Biochemist: We have a nanobody against TonB from Massilia.

Target: MPDSVTTEPVVNFKSCRKPEYPPQALAAKVEGTVTLAFLVRADGTVREVVVRKTSGNASLDETARAALAKCRFQPGTVNGAPKEQWTELKYAWVPE

Starting binder: EVQLVESGGGLVQAGGSLRLSCVASGIFLGASRLAWYRQPPGNERDWVATIHRKRTKYADSVKGRFTVSRDNAKNTLYLQMNSLEPEDTATYYCWDGHFEIWGQGTLVTVSS

Structure prediction before any mutation:
Amino acid sequence: MPDSVTTEPVVNFKSCRKPEYPPQALAAKVEGTVTLAFLVRADGTVREVVVRKTSGNASLDETARAALAKCRFQPGTVNGAPKEQWTELKYAWVPE
Amino acid sequence: EVQLVESGGGLVQAGGSLRLSCVASGIFLGASRLAWYRQPPGNERDWVATIHRKRTKYADSVKGRFTVSRDNAKNTLYLQMNSLEPEDTATYYCWDGHFEIWGQGTLVTVSS
Repeated sequence: MPDSVTTEPVVNFKSCRKPEYPPQALAAKVEGTVTLAFLVRADGTVREVVVRKTSGNASLDETARAALAKCRFQPGTVNGAPKEQWTELKYAWVPE
Repeated sequence: EVQLVESGGGLVQAGGSLRLSCVASGIFLGASRLAWYRQPPGNERDWVATIHRKRTKYADSVKGRFTVSRDNAKNTLYLQMNSLEPEDTATYYCWDGHFEIWGQGTLVTVSS
């Protein structure tokens, strides 16, 4: 059988809320990069966000996950038709 | 897939202007340290400008002529290049210093 043609979901960055630095982590200058996997519905909304790779700080991870779950996406496709698919995005926490 | 893609290069007359764009995918540009570099034909890649949050720095050769900026809503880094000179001819690359990734480059040719 021929291979399917798929495209990954593409985030609309304008739609995303900026995660707010947790005050305790900011005061302690805790930083790191979190990798989040987004399960994007065919309508472009997010069904689920999972921490694929931790920043090293649970508060930073959860704050990014919760805020960025509100992002809208152009949905992924299979043979041109919108379909629920995973995609990954990385978010950097830099206190300065 | 993490990717930076530059655009906006082309042929321009000396004294002219161009605005380069670098669109990121797979990452949020957010608070990353971002930079533009350029590689003139037959030469090494040279630093041009850096932006981190609101702080900017420029190479002496472009200071006053180039402006680096960022629009996080568009996940895009920009380089406004004014008063272009033939010596500005190069392939321009964007670079994210936090994730340590490069774009593929966009060619700028400045004719006399």

How does it sit?

Structural biologist: The structures and binding effects are all computed predictions, not measurements. Numbering is sequential along each chain, without an antibody scheme. In the binder's CDR1, G26 and F28 form backbone hydrogen bonds with target K90, while the F28 ring nestles among target F13, C16, L68, L89 and Y91. CDR2 reaches target V94 and E96, CDR3 covers T33, K90 and A92, and the framework meets F13, K14 and K90. Each round is compared with the reference, the best design so far.

Biochemist: Take the binder swaps A31G+R53H. A31 touches target V94; R53 bonds to the backbone of V94 and E96, near K18.

Structural biologist: Predicted affinity increases, making this the reference. G31 only grazes target A92 and V94, while H53 keeps the V94 bond and rests against E96. Removing a positive charge near target K18 may help, but the swaps aren't separated.

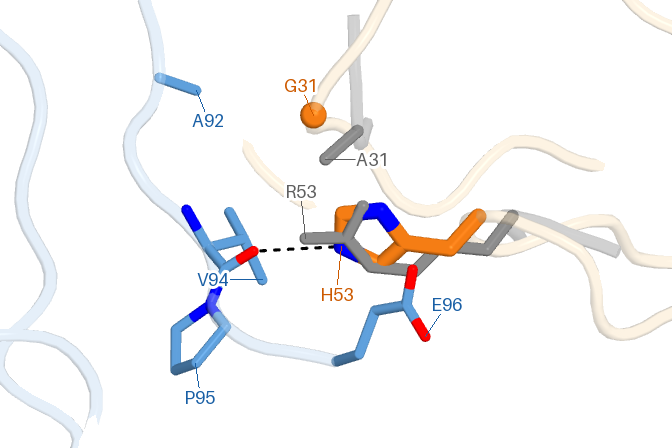
A31G+R53H beside target A92, V94 and E96, with old side chains gray, new ones orange and target residues blue. These views use one predicted model apiece and draw its polar contacts as dashes; the discussion ignores those that don't recur across predictions.

Biochemist: What about F28W+H53I, changing the ring beside target F13 and the histidine bonded to V94?

Structural biologist: Predicted affinity decreases sharply, and no reliable binding arrangement emerges. Tryptophan may crowd the pocket, and isoleucine's side chain cannot hydrogen-bond.

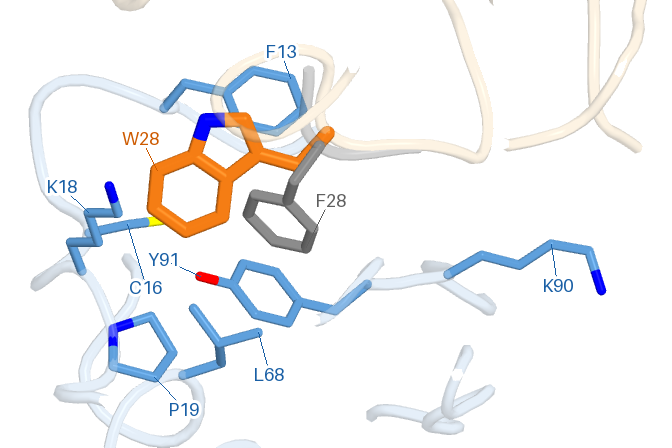
F28W among target F13, C16, L68 and Y91.

Biochemist: And S32E+H53G? S32 skims target A92, while H53 meets V94 and E96.

Structural biologist: That decreases predicted affinity. E32 just brushes target V94, G53 hardly reaches E96, and binder F28 trades target C16 for F38 and C71. Losing histidine's hydrogen bond could contribute.

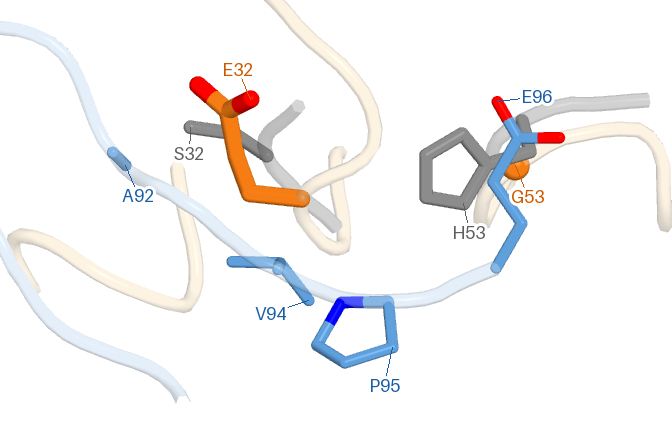
S32E+H53G near target A92, V94 and E96.

Biochemist: How does F28M fare alone, in the pocket lined by target L68, L89 and Y91?

Structural biologist: Modelled affinity decreases. Methionine keeps the backbone bond and most neighbors but loses target L89; binder H98 also loses its bond to target T33. A flexible chain probably fills this hollow less well than a ring.

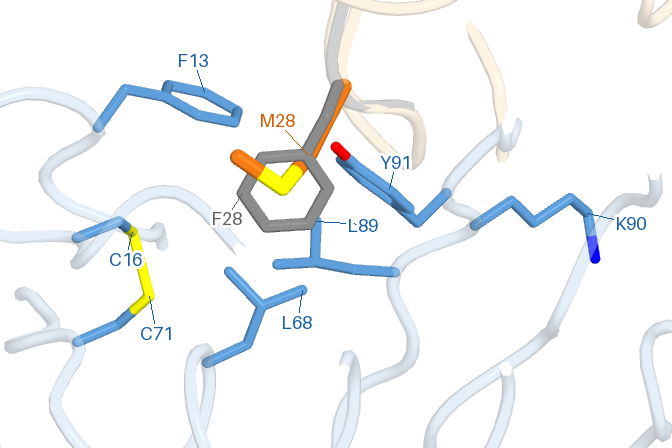
F28M among target F13, L68, L89 and Y91.

Biochemist: Consider F28R+R55Y. F28 occupies that pocket, and R55 lightly touches target E96.

Structural biologist: There is a large decrease in predicted affinity, with no dependable placement. Burying arginine's charge among hydrophobic residues is probably costly, though R55Y could contribute.

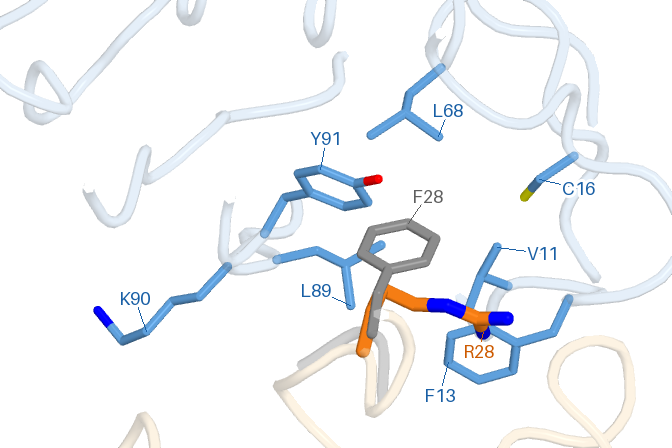
F28R overlaid on the earlier pose, near target F13, L68 and Y91.

Biochemist: What of G26S+G31K? G26 pairs with target K90's backbone, and G31 grazes A92 and V94.

Structural biologist: Predicted affinity decreases steeply, leaving the binder's position uncertain. Replacing both glycines may crowd or strain the loop.

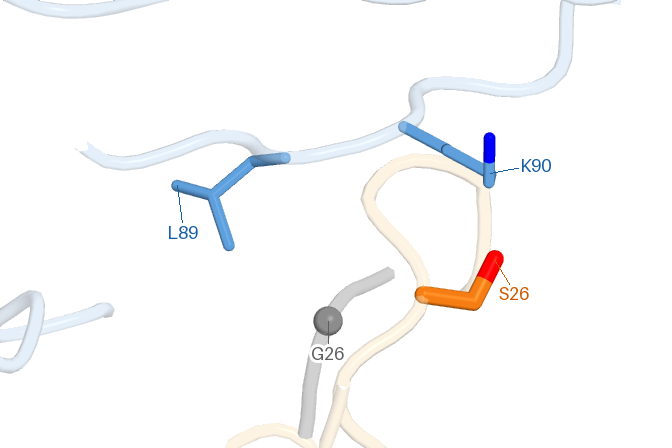
G26S overlaid on the earlier pose, beside target L89 and K90.

Biochemist: In CDR3, F99 lies against target T33, K90 and A92. What does F99H do?

Structural biologist: Predicted affinity is about unchanged, so the reference keeps F99. Histidine retains target T33 and K90 but loses A92, while binder H52 gains contact with target V94 and a bond to P95's backbone. These changes may offset each other.

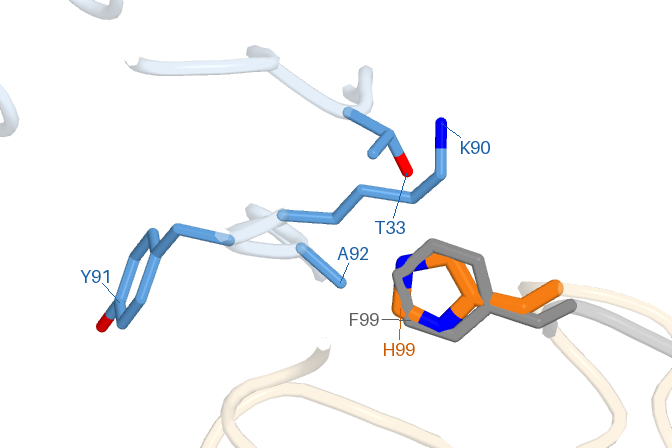
F99H beside target T33, K90 and A92.

Biochemist: Neither G30 nor E100 steadily touches the target. What happens with G30E+E100K?

Structural biologist: The pair increases predicted affinity, and both join the reference. E30 forms a salt bridge with target K18, binder H52 gains contact with target V94, and K100 finds no steady partner. The charge pairing is a plausible cause, though no round isolates it.

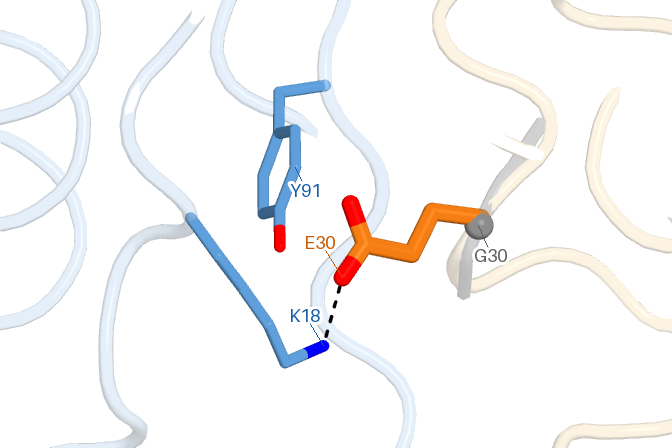
G30E near target K18 and Y91.

Biochemist: L29 also lacks a steady target contact. How about L29Y?

Structural biologist: Computed affinity decreases greatly. Tyrosine has no lasting partner either, so the contacts don't explain it.

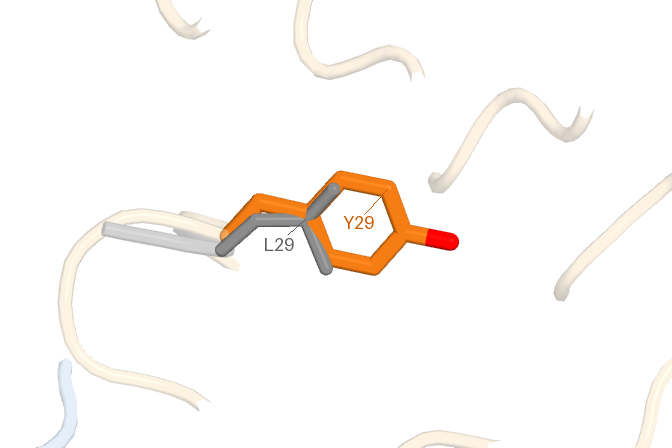
L29Y, with no target residue close enough to draw.

Biochemist: Suppose F28N replaces the ring that meets target F13 and Y91.

Structural biologist: Predicted affinity decreases markedly, without a trustworthy pose. Asparagine is probably too small and polar for this pocket.

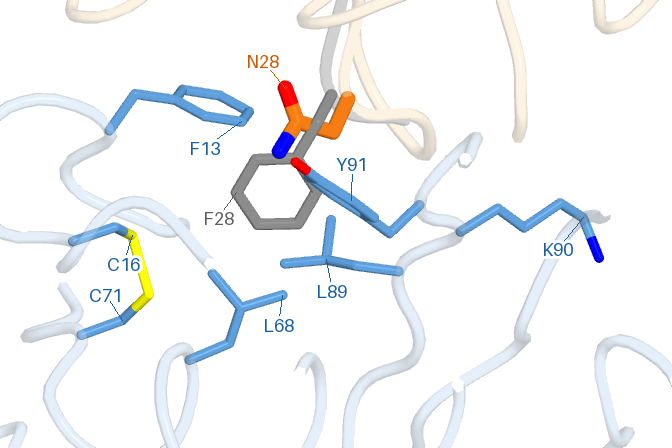
F28N overlaid on the earlier pose, among target F13, L68 and Y91.

Biochemist: And G26L+S32Y, at the backbone bond to target K90 and the light contact with A92?

Structural biologist: A large decrease in expected affinity follows, and the placement is unresolved. Added bulk at either site might disturb CDR1.

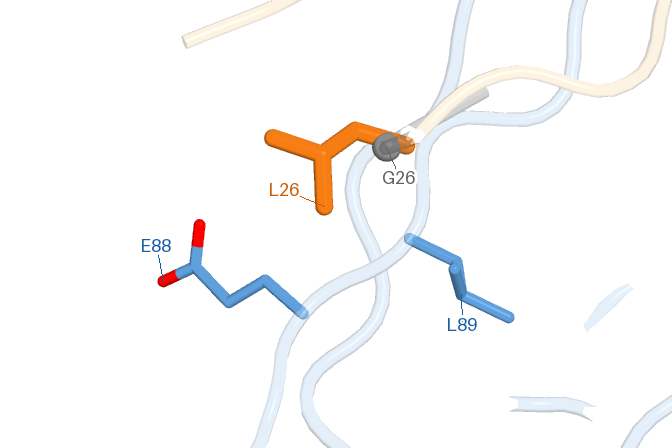
G26L beside target E88 and L89.

Biochemist: What about I27V+F28L? I27 leans on target K90, next to F28 in its pocket.

Structural biologist: Predicted affinity decreases strongly. V27 still touches target K90 and L28 keeps the backbone bond, but leucine misses C16 and L89. Hydrophobic character alone may be insufficient, although I27V could share the blame.

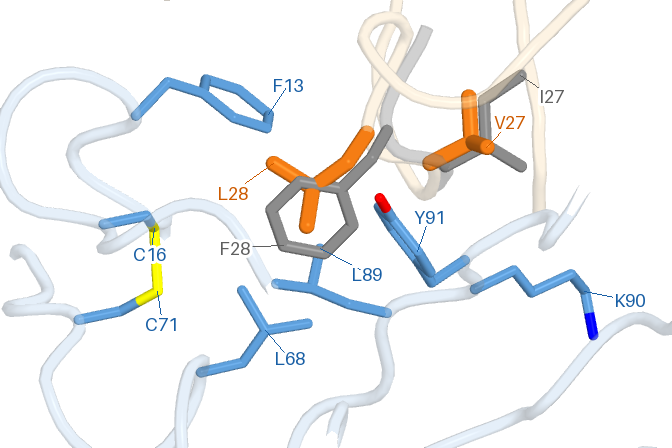
I27V+F28L near target C16, L89 and K90.

Biochemist: H98 hydrogen-bonds to target T33 and touches A92 and V94. What follows from H98N?

Structural biologist: Predicted affinity increases, and N98 enters the reference. It keeps only target A92, but binder R33 now meets target V94, and binder F99 reaches target Y91. The smaller residue may let its neighbors settle closer, outweighing the lost bond.

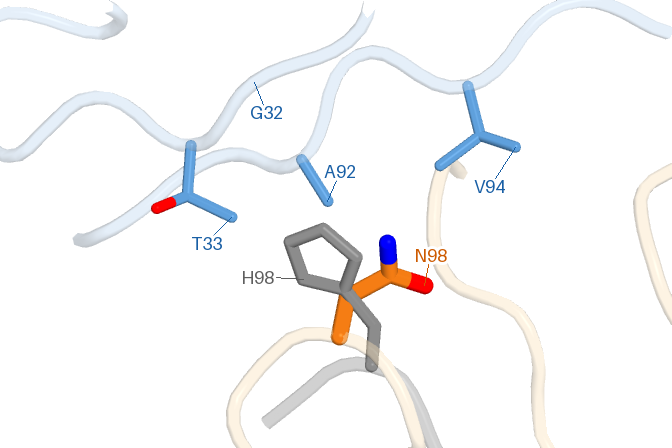
H98N beside target T33, A92 and V94.

Biochemist: How about G31I alone, where glycine skims target A92 and V94?

Structural biologist: It sharply decreases predicted affinity. Isoleucine contacts target Y91 and A92, but binder I27's contact and F28's backbone bond with target K90 disappear, as does the salt bridge from binder R33 to target E31. The bulk seems to lever the loop out of place.

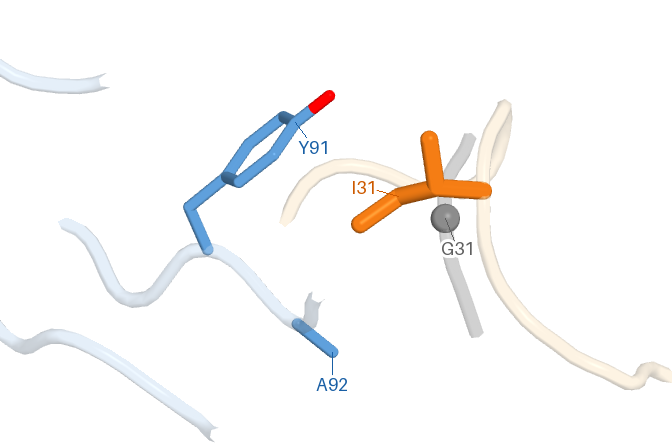
G31I beside target Y91 and A92.

Biochemist: Take F28R+G31L, changing the pocket ring and that same glycine near target A92.

Structural biologist: Modelled affinity decreases heavily, and no credible arrangement appears. Buried charge and crowding could both be responsible.

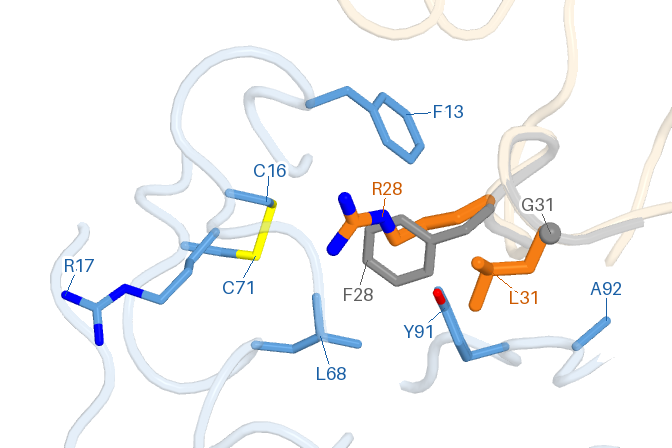
F28R+G31L overlaid on the earlier pose, near target F13, L68, Y91 and A92.

Biochemist: What does G26D do, at the backbone pairing with target K90?

Structural biologist: Predicted affinity holds roughly steady, and the reference keeps G26. Aspartate preserves the backbone bond, so glycine is apparently not essential here.

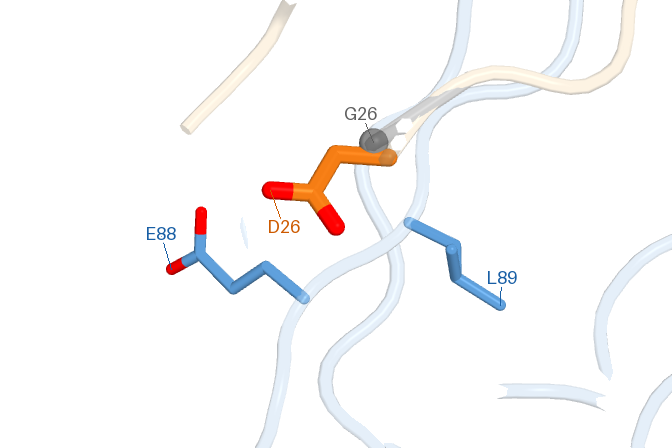
G26D beside target E88 and L89.

Biochemist: And G26I+I27L, where both old residues contact target K90?

Structural biologist: Predicted affinity decreases substantially, with no convincing pose. Branched isoleucine might distort the backbone pairing, but leucine's share is unknown.

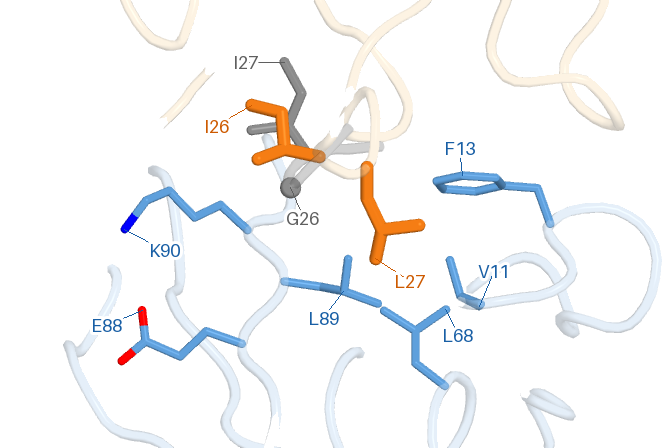
G26I+I27L overlaid on the earlier pose, near target E88, L89 and K90.

Biochemist: Which design comes out best overall?

Structural biologist: The one carrying G30E+A31G+R53H+H98N+E100K. Its predicted affinity is far above the starting design's, and its interface is modelled with confidence.

Final binder: EVQLVESGGGLVQAGGSLRLSCVASGIFLEGSRLAWYRQPPGNERDWVATIHHKRTKYADSVKGRFTVSRDNAKNTLYLQMNSLEPEDTATYYCWDGNFKIWGQGTLVTVSS

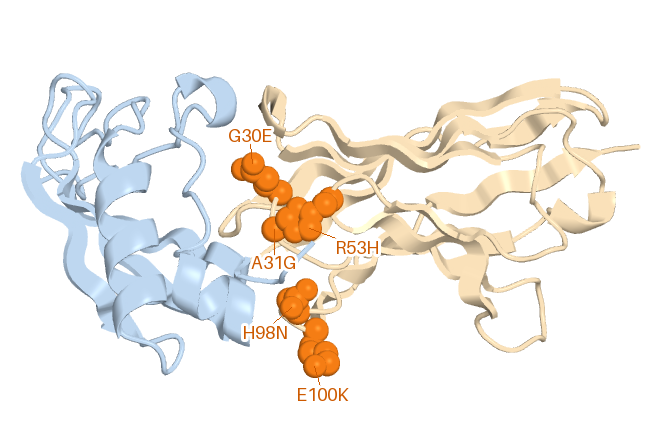
The whole final complex, with the target pale blue, the binder pale orange and side chains that differ from the start as orange spheres.

Biochemist: So what does this target want from a binder?

Structural biologist: The predictions favor a CDR1 that pairs its backbone with target K90 through positions 26 and 28, with phenylalanine at 28 filling the hydrophobic pocket. Around that anchor, they favor keeping I27 and L29, with tiny glycine at 31 and glycine or aspartate at 26.

At the edges, the favored design matches charges: binder E30 with target K18, and binder R33 with target E31. Its H52, H53 and R55 offer hydrogen bonds to the target backbone from V94 to E96. In CDR3, asparagine is preferred to histidine at 98, while either phenylalanine or histidine serves at 99. E30, G31, H53 and K100 arrive in pairs, so their individual gains remain uncertain.

The predictions argue against replacing F28, especially with a polar residue, and against tyrosine at 29 or bulk at 31. Large hydrophobic residues at 26 and loss of hydrogen bonding at 53 also look unfavorable, though that evidence comes only from paired swaps.